Target, a putative actinomycete kinase of the aminoglycoside phosphotransferase family: MDEVEVVVAHSQRATLRVGDVFLKVDGDPAHAEREARAMDMAPIPTPAVLWREPPVLAIAAVPGKALGVLGEPSAASPAAWAAAGAAVRKLHDAPLPPWPGPRLDDVAAELDRECAWLLAHAVVPAEVVRRNRAIAEAALRPWTPVFVHGDLQITHVFVDGDEVTGVIDWSEAAPGDAMFDLAILTLGHEERLDEVLAGYGPGADRDVIRAWWSLRSLVASRWLIEHGFDPDARGCEFDVLRSRMREP

Starting design, a 92-residue minibinder: DERLQEEYSERFRDLIQKLDNAVKDYRRAKRNSGSDSDDRIREAIEQIRDAVRDILEVLIERVERAIEDDPDNEELYEILDALRRAQERLNQ

Modelled complex:
Amino acid sequence: MDEVEVVVAHSQRATLRVGDVFLKVDGDPAHAEREARAMDMAPIPTPAVLWREPPVLAIAAVPGKALGVLGEPSAASPAAWAAAGAAVRKLHDAPLPPWPGPRLDDVAAELDRECAWLLAHAVVPAEVVRRNRAIAEAALRPWTPVFVHGDLQITHVFVDGDEVTGVIDWSEAAPGDAMFDLAILTLGHEERLDEVLAGYGPGADRDVIRAWWSLRSLVASRWLIEHGFDPDARGCEFDVLRSRMREP
Amino acid sequence: DERLQEEYSERFRDLIQKLDNAVKDYRRAKRNSGSDSDDRIREAIEQIRDAVRDILEVLIERVERAIEDDPDNEELYEILDALRRAQERLNQ
Repeated sequence: MDEVEVVVAHSQRATLRVGDVFLKVDGDPAHAEREARAMDMAPIPTPAVLWREPPVLAIAAVPGKALGVLGEPSAASPAAWAAAGAAVRKLHDAPLPPWPGPRLDDVAAELDRECAWLLAHAVVPAEVVRRNRAIAEAALRPWTPVFVHGDLQITHVFVDGDEVTGVIDWSEAAPGDAMFDLAILTLGHEERLDEVLAGYGPGADRDVIRAWWSLRSLVASRWLIEHGFDPDARGCEFDVLRSRMREP
Repeated sequence: DERLQEEYSERFRDLIQKLDNAVKDYRRAKRNSGSDSDDRIREAIEQIRDAVRDILEVLIERVERAIEDDPDNEELYEILDALRRAQERLNQ
């Protein structure tokens, strides 16, 4: 039986599941076009594109199941996590997409702006914000751009046993820092980083990945609060921030 | 073709905002434990259904126009059939 599910809804984009079809609508047709083009360029499994007419993108469901569920330990095997790492390596070795990615100055400005907001609104303890901001500094250094997915969270990577069967939601794909993709994949699942890196291979900088965990968590917090997410929920960006207070 | 893309982008932008607001209201209602929480959840669900209904209507319109331009594209007919079934379900 077919059903309609709201998969994503935020200020400029919505994704609806309609039967076995995912319908993505975007308020900016350039965003929709980049997503479709990123999927075409990616050297790893992507959803089949059924129809593409900006601002609408229709894609098929991918086989398998997500690498994990938000707020829970992942049930996926160490080999599945390593396969995800290998897929990320394959992506990062591919030719760059032909549009610009995030600029270092813009990342730094966003981080400072969102930290200031958090401090002003006291929804996260100030010492938690300051500790994580200090950690995040290590990510704010020049990087050699690679083809990044840009939103490679555990719900966007699908596996069947030990094999990656699809990677979805390419709307943020761009040239960027390889360490960012590795950080997003393991955010809230830091214990899986060794498995990911076993598949990814050499060249990862764990201190930079840790910095991206803090940076991403700080930047995402305001959006999560404004969109009604519980700041006390387990297994989310707020957990990452709090966990830094238990480290030396 | 750019004019058509921009026309639909503007229509979807308003509907996406409507849906986003309704989903935010739902999340907030689910978090609150006040005596009115069940009524607020029910209202938020209805607002989500209304926003989805509006989006489906625009999607159906867009797919129908695409079929007019490419009547041999079987994928469009499958998408349209799925959209119409979803529309029927929302109206039940």

The binder's three helices lay across a sheet of target strands bearing Val4, Val6, Leu16, Val18, Leu23, Val25, Trp51 and Val56. Helix 1 also reached the target's loops around Pro29 and Pro55 and its segment from Glu226 to Asp230. All structures and binding effects here were computed rather than measured, and they may be mistaken. Each candidate was built on the current lead, the best design up to that point, and compared with it.

A86S changed the binder's Ala86, in helix 3, which rested against target Val4. Carrying A86S, the binder was predicted to form a weaker interaction than the current lead. The model could not place it reliably, so its contacts were unknown, but a hydroxyl probably suited the nonpolar valine less well than a plain methyl did.

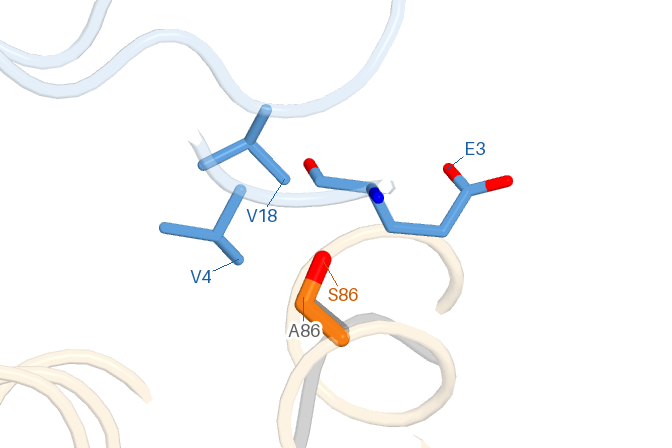
A86S near target Glu3, Val4 and Val18, with the old side chain in gray, the new one in orange and target residues in blue. In every panel, a dashed line is a polar contact in that particular model; the text counts only contacts that most of the models share.

Q5K replaced Gln5 in helix 1, which lay against target Pro54. Under this variant, the modelled interaction was essentially unaffected, and the swap was not kept. Lysine met the same proline, suggesting that either long side chain could supply the contact.

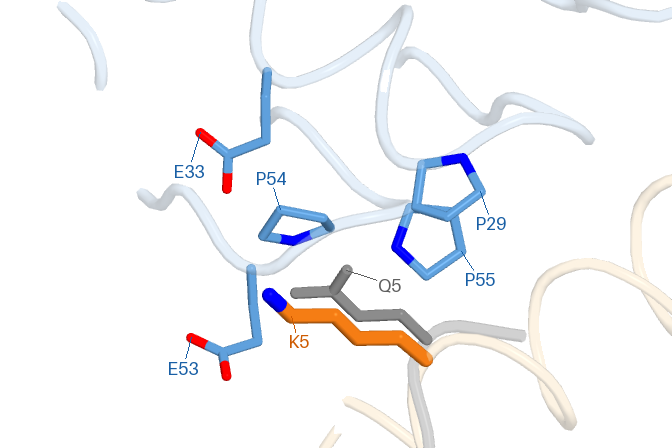
Q5K with target Pro29, Glu53, Pro54 and Pro55.

I16W altered Ile16 in helix 1, which nestled among target Gln12, Arg13, Ala14, Val25 and Asp26. Compared with the current lead, it produced far looser predicted binding. No dependable arrangement of the complex emerged. An indole ring was probably too large for so enclosed a position.

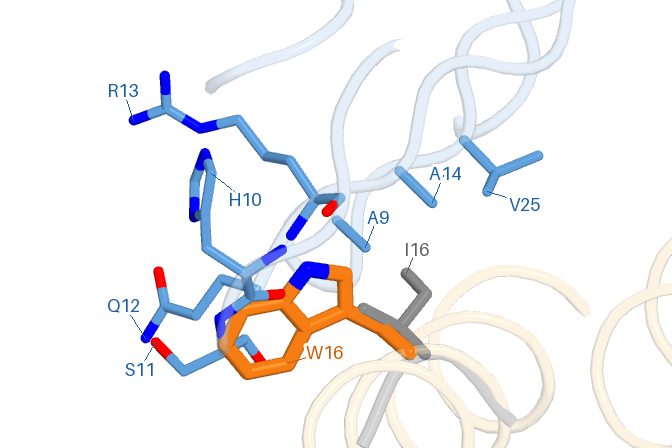
I16W, overlaid on the earlier design's pose, with target Gln12, Arg13, Ala14 and Val25.

E75L exchanged Glu75 in helix 3, which touched target Leu50. Carrying it, the binder had a far weaker computed interaction, and its placement became uncertain. Pairing leucine with leucine might have seemed attractive, and the contacts did not explain the loss.

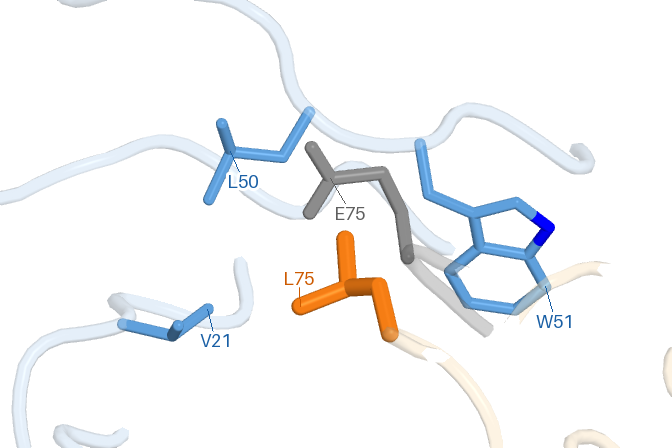
E75L with target Val21, Leu50 and Trp51.

L56W enlarged the binder's Leu56, in helix 2, which only grazed target Val4, Leu16 and Val18. Under this variant, interaction was predicted to be disfavoured. The tryptophan pressed against those residues and target Leu23, but binder Ile55, Leu59 and Leu83 lost their respective contacts with target Leu16, Leu23 and Val18. The ring seemed to win its contacts at its neighbours' expense.

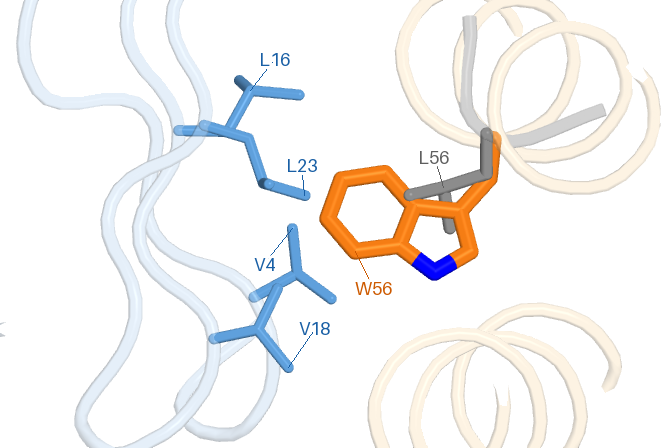
L56W with target Val4, Leu16, Val18 and Leu23.

L76F changed Leu76 in helix 3, one of the residues gathered around target Trp51. It produced far looser modelled binding than the current lead. The model found no trustworthy position for the binder, perhaps because a rigid phenyl ring could not fit where leucine had.

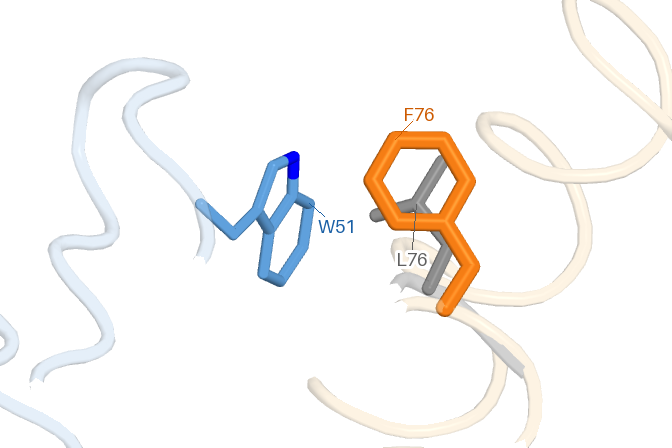
L76F beside target Trp51.

A66L replaced Ala66 in helix 2, which also sat against target Trp51. Carrying this swap, the binder was expected to interact far more weakly. The docking was again unresolved. The helix probably approached the tryptophan too closely to accommodate a leucine.

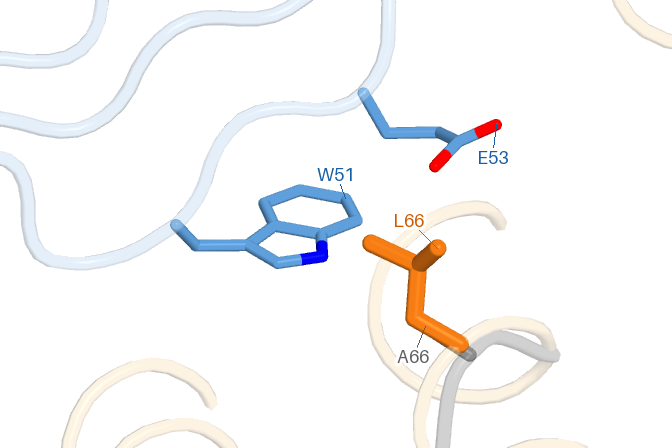
A66L, overlaid on the earlier design's pose, with target Trp51 and Glu53.

R62V swapped Arg62 in helix 2, which leaned on target Trp51 and made a salt bridge with target Glu53. Under this variant, interaction was predicted to be favoured, and it became the current lead. Valine kept the Trp51 contact and gave up Glu53. Exposed salt bridges often contribute little because water competes for both charges, and a compact nonpolar group may have suited the tryptophan better.

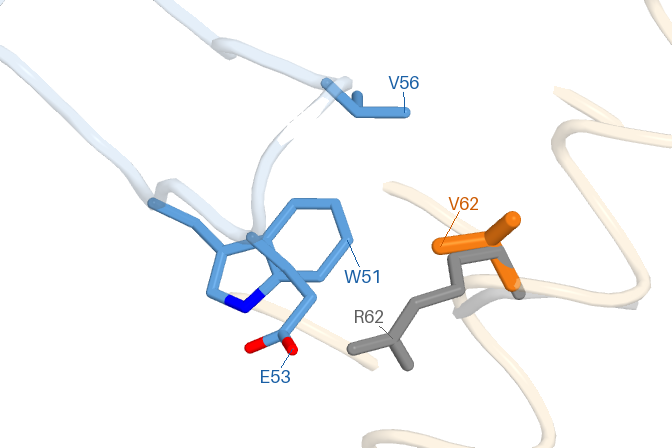
R62V with target Trp51, Glu53 and Val56.

V23Q altered the binder's Val23, in helix 1, which just brushed target Ala9. Compared with the current lead, it produced far tighter predicted binding and was carried forward. Glutamine made only glancing contact with target Val6 and Ala9, too little to explain so large a gain. Glutamine favours helices more than valine does, so it may have steadied helix 1.

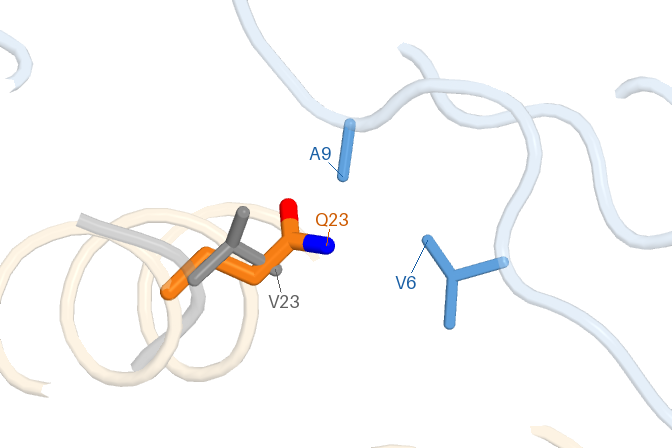
V23Q with target Val6 and Ala9.

F12L changed Phe12 in helix 1, which spanned target Val25, Pro55 and Val56. Carrying F12L, the binder formed a weaker modelled interaction than the current lead. Leucine reached only Val25, suggesting that the ring's breadth was needed to cover this nonpolar patch.

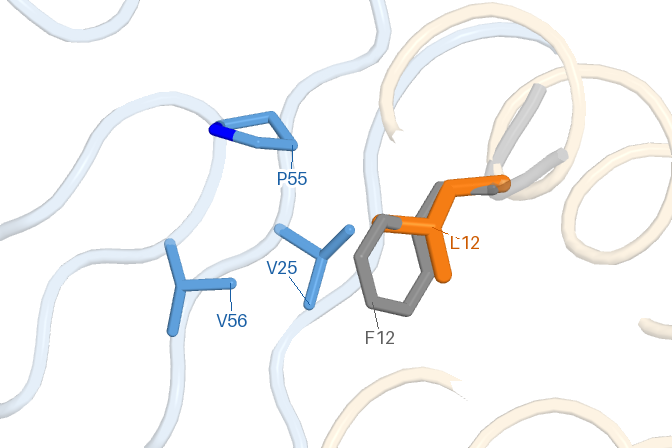
F12L with target Val25, Pro55 and Val56.

L83Y replaced Leu83 in helix 3, which sat on target Val18 and Leu23. Under this variant, the computed interaction was strongly disfavoured. Tyrosine kept those contacts, added target Val21, and hydrogen-bonded to the backbone of target Leu16, Val21 and Leu23. Although some contacts appeared elsewhere, binder Ile79, Ala82 and Ala86 came away from target Trp51, Val18 and Glu3, respectively. The larger ring probably shifted helix 3, at a cost its hydrogen bonds could not repay.

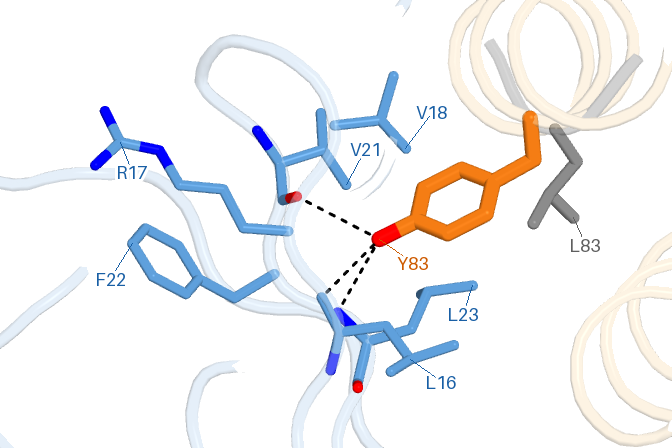
L83Y with target Leu16, Val18, Val21 and Leu23.

L59I exchanged Leu59 in helix 2, which at this stage touched target Val56. It produced predicted binding equivalent to the current lead's and was not retained. Isoleucine met target Leu23 and Val25 instead, while binder Val62 gained target Glu53 and binder Ala82 lost target Val18. The change of shape apparently traded contacts of similar worth.

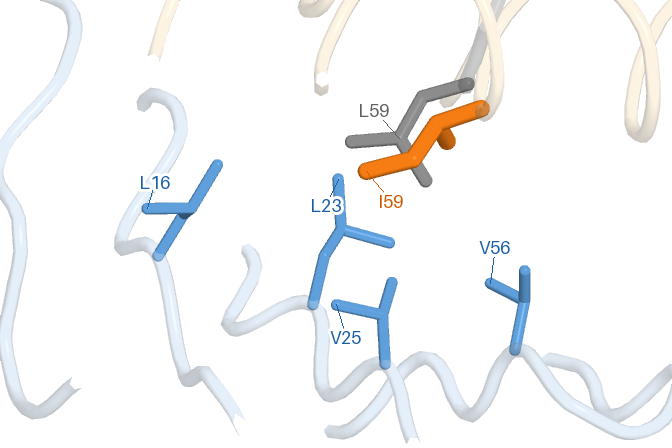
L59I with target Leu16, Leu23, Val25 and Val56.

E6Q+K24T changed two helix 1 residues: Glu6, which had no stable target contact, and Lys24, which lay against target His227. Carrying both, the binder was predicted to interact more strongly, and this candidate became the current lead. Gln6 skimmed target Pro29, Thr24 kept the His227 contact, and binder Leu59 gained target Val25. Removing charges from the rim may have eased the shedding of water, but neither swap was tested alone, so neither could be credited.

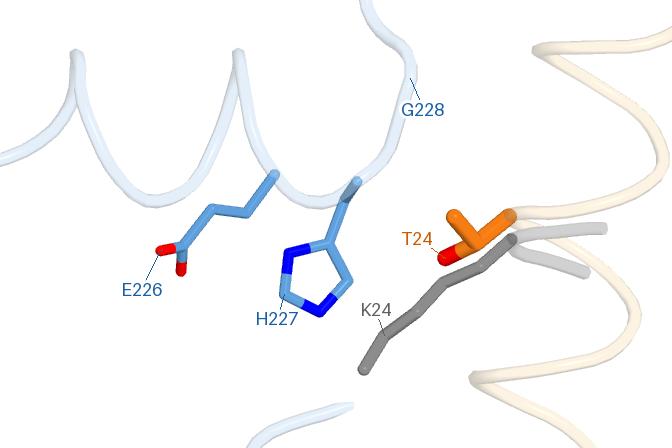
K24T with target Glu226, His227 and Gly228.

A86Y altered Ala86 in helix 3, now in contact with target Glu3 and Val4. Under this variant, interaction was expected to be strongly disfavoured. Tyrosine retained only Val4. Binder Val52 moved from target Val4 to Val6, and, despite other new helix 2 contacts, binder Asp20 lost target Ala9 and His10. Taken with the serine result, this suggested a close-fitting spot suited to a small, nonpolar side chain.

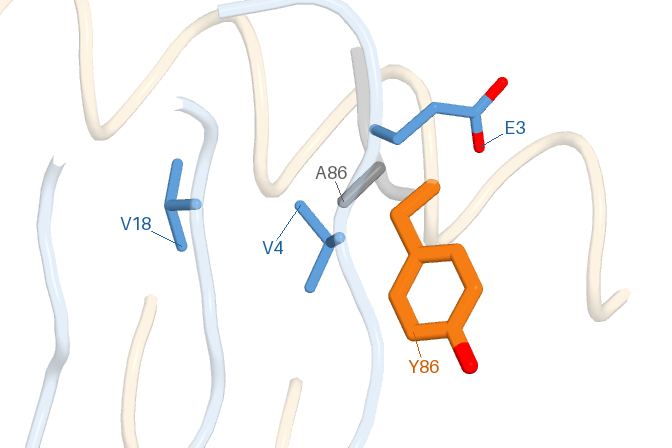
A86Y with target Glu3, Val4 and Val18.

S9G+R28F replaced two residues of helix 1. Ser9 touched target Gly27, Pro29 and Pro55, and Arg28 hydrogen-bonded to the backbone of target Glu226. Compared with the current lead, the pair produced equivalent modelled binding and was not kept. Glycine made only faint contacts, Phe28 lay against target Glu226 and Gly228, and binder Gln6 settled onto target Pro29. The new packing may have offset what was lost.

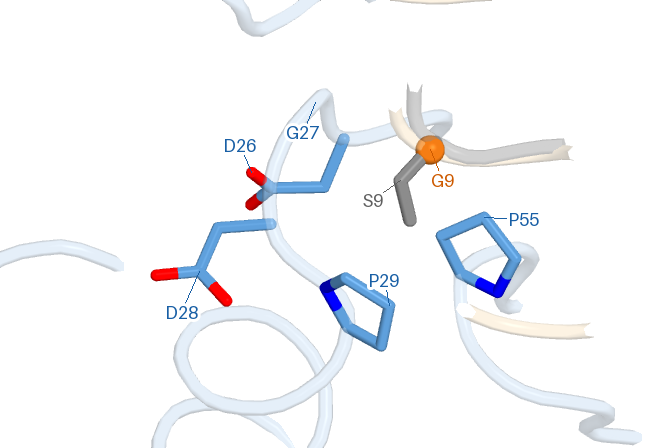
S9G with target Asp26, Gly27, Pro29 and Pro55.

Q5H changed Gln5 in helix 1, by then touching target Pro29 and Pro54. Carrying it, the binder formed a predicted interaction that matched the current lead's, so the lead stood. Histidine kept Pro54 and hydrogen-bonded to target Glu53, while binder Gln6 took over Pro29. As with lysine, the position seemed tolerant, and the added hydrogen bond brought no evident benefit.

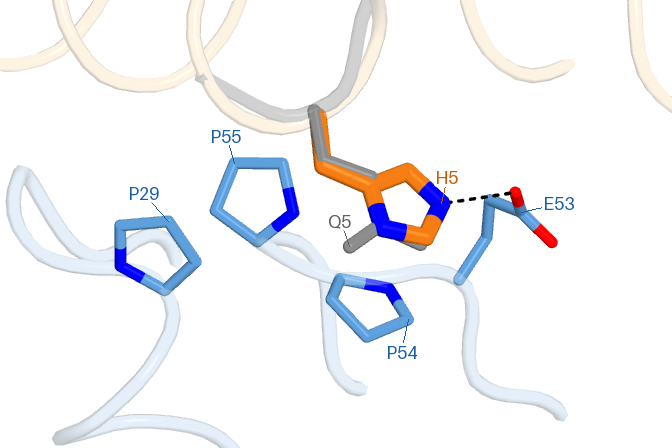
Q5H with target Pro29, Glu53, Pro54 and Pro55.

S9G, on its own, removed the helix 1 serine side chain that met target Gly27, Pro29 and Pro55. Under this variant, the computed interaction was about the same, and it was not adopted. Glycine lightly touched target Asp26, Gly27 and Pro55, and binder Gln6 again covered Pro29. The serine therefore appeared dispensable, which implied that R28F had also made little difference in the earlier pair.

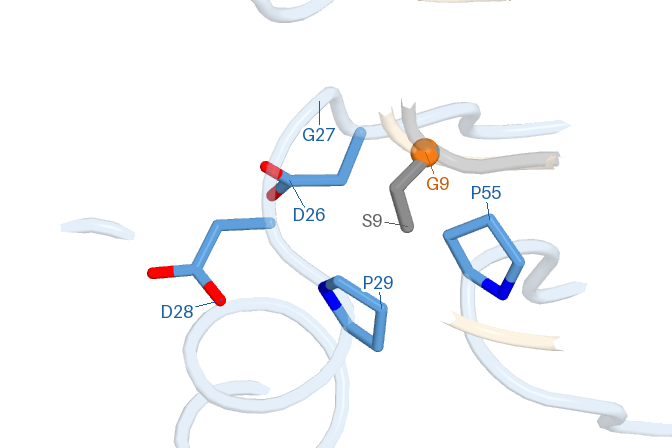
S9G alone, with target Asp26, Gly27, Pro29 and Pro55.

E78R reversed the charge of Glu78 in helix 3, which had no lasting contact with the target. It produced predicted binding equivalent to the current lead's and was left out. Arginine found no stable partner either, so the position was probably too far from the target to matter.

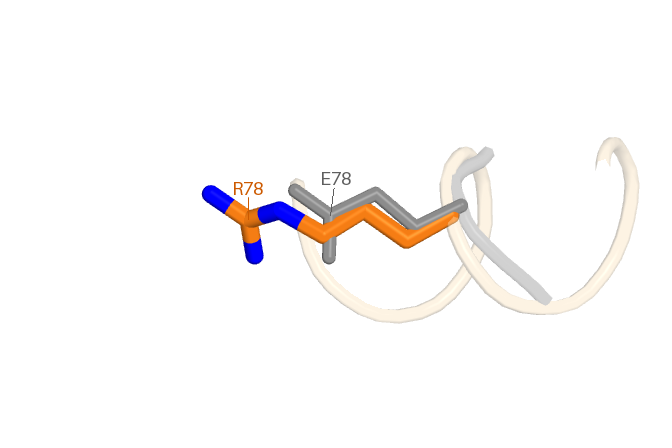
E78R, with no target residue close enough to be drawn.

The best design overall carried E6Q+V23Q+K24T+R62V. It was predicted to bind far better than the starting design, and its interface was modelled with confidence.

Final design: DERLQQEYSERFRDLIQKLDNAQTDYRRAKRNSGSDSDDRIREAIEQIRDAVRDILEVLIEVVERAIEDDPDNEELYEILDALRRAQERLNQ

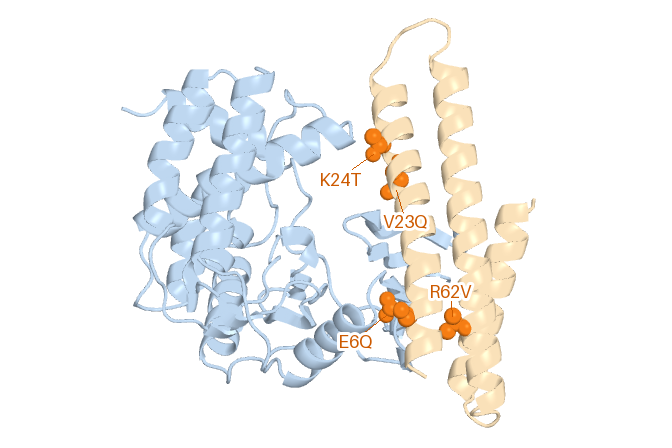
The whole final complex, with the target in pale blue, the binder in pale orange and side chains that differ from the start as orange spheres.

The predictions favoured a binder that covered the target's nonpolar sheet with closely fitted side chains. In helix 1, that meant the aromatic Phe12 over target Val25, Pro55 and Val56, and the compact Ile16 beside target Ala14 and Val25. Around target Trp51, it meant small or aliphatic residues, with Val62, Ala66 and Leu76 each preferred to the alternative tried. Along the strands bearing target Val4, Val18 and Leu23, it meant leucine at binder positions 56 and 83 and alanine at 86, while position 59 accepted leucine or isoleucine.

At the rim, the predictions favoured Gln23, the pairing of Gln6 with Thr24, and keeping Glu75, whereas binder positions 5, 9 and 78, and probably 28, tolerated the changes tried. The main thing to avoid was extra bulk in the packed centre, where every enlargement weakened predicted binding, even when the new side chain gained contacts or hydrogen bonds of its own.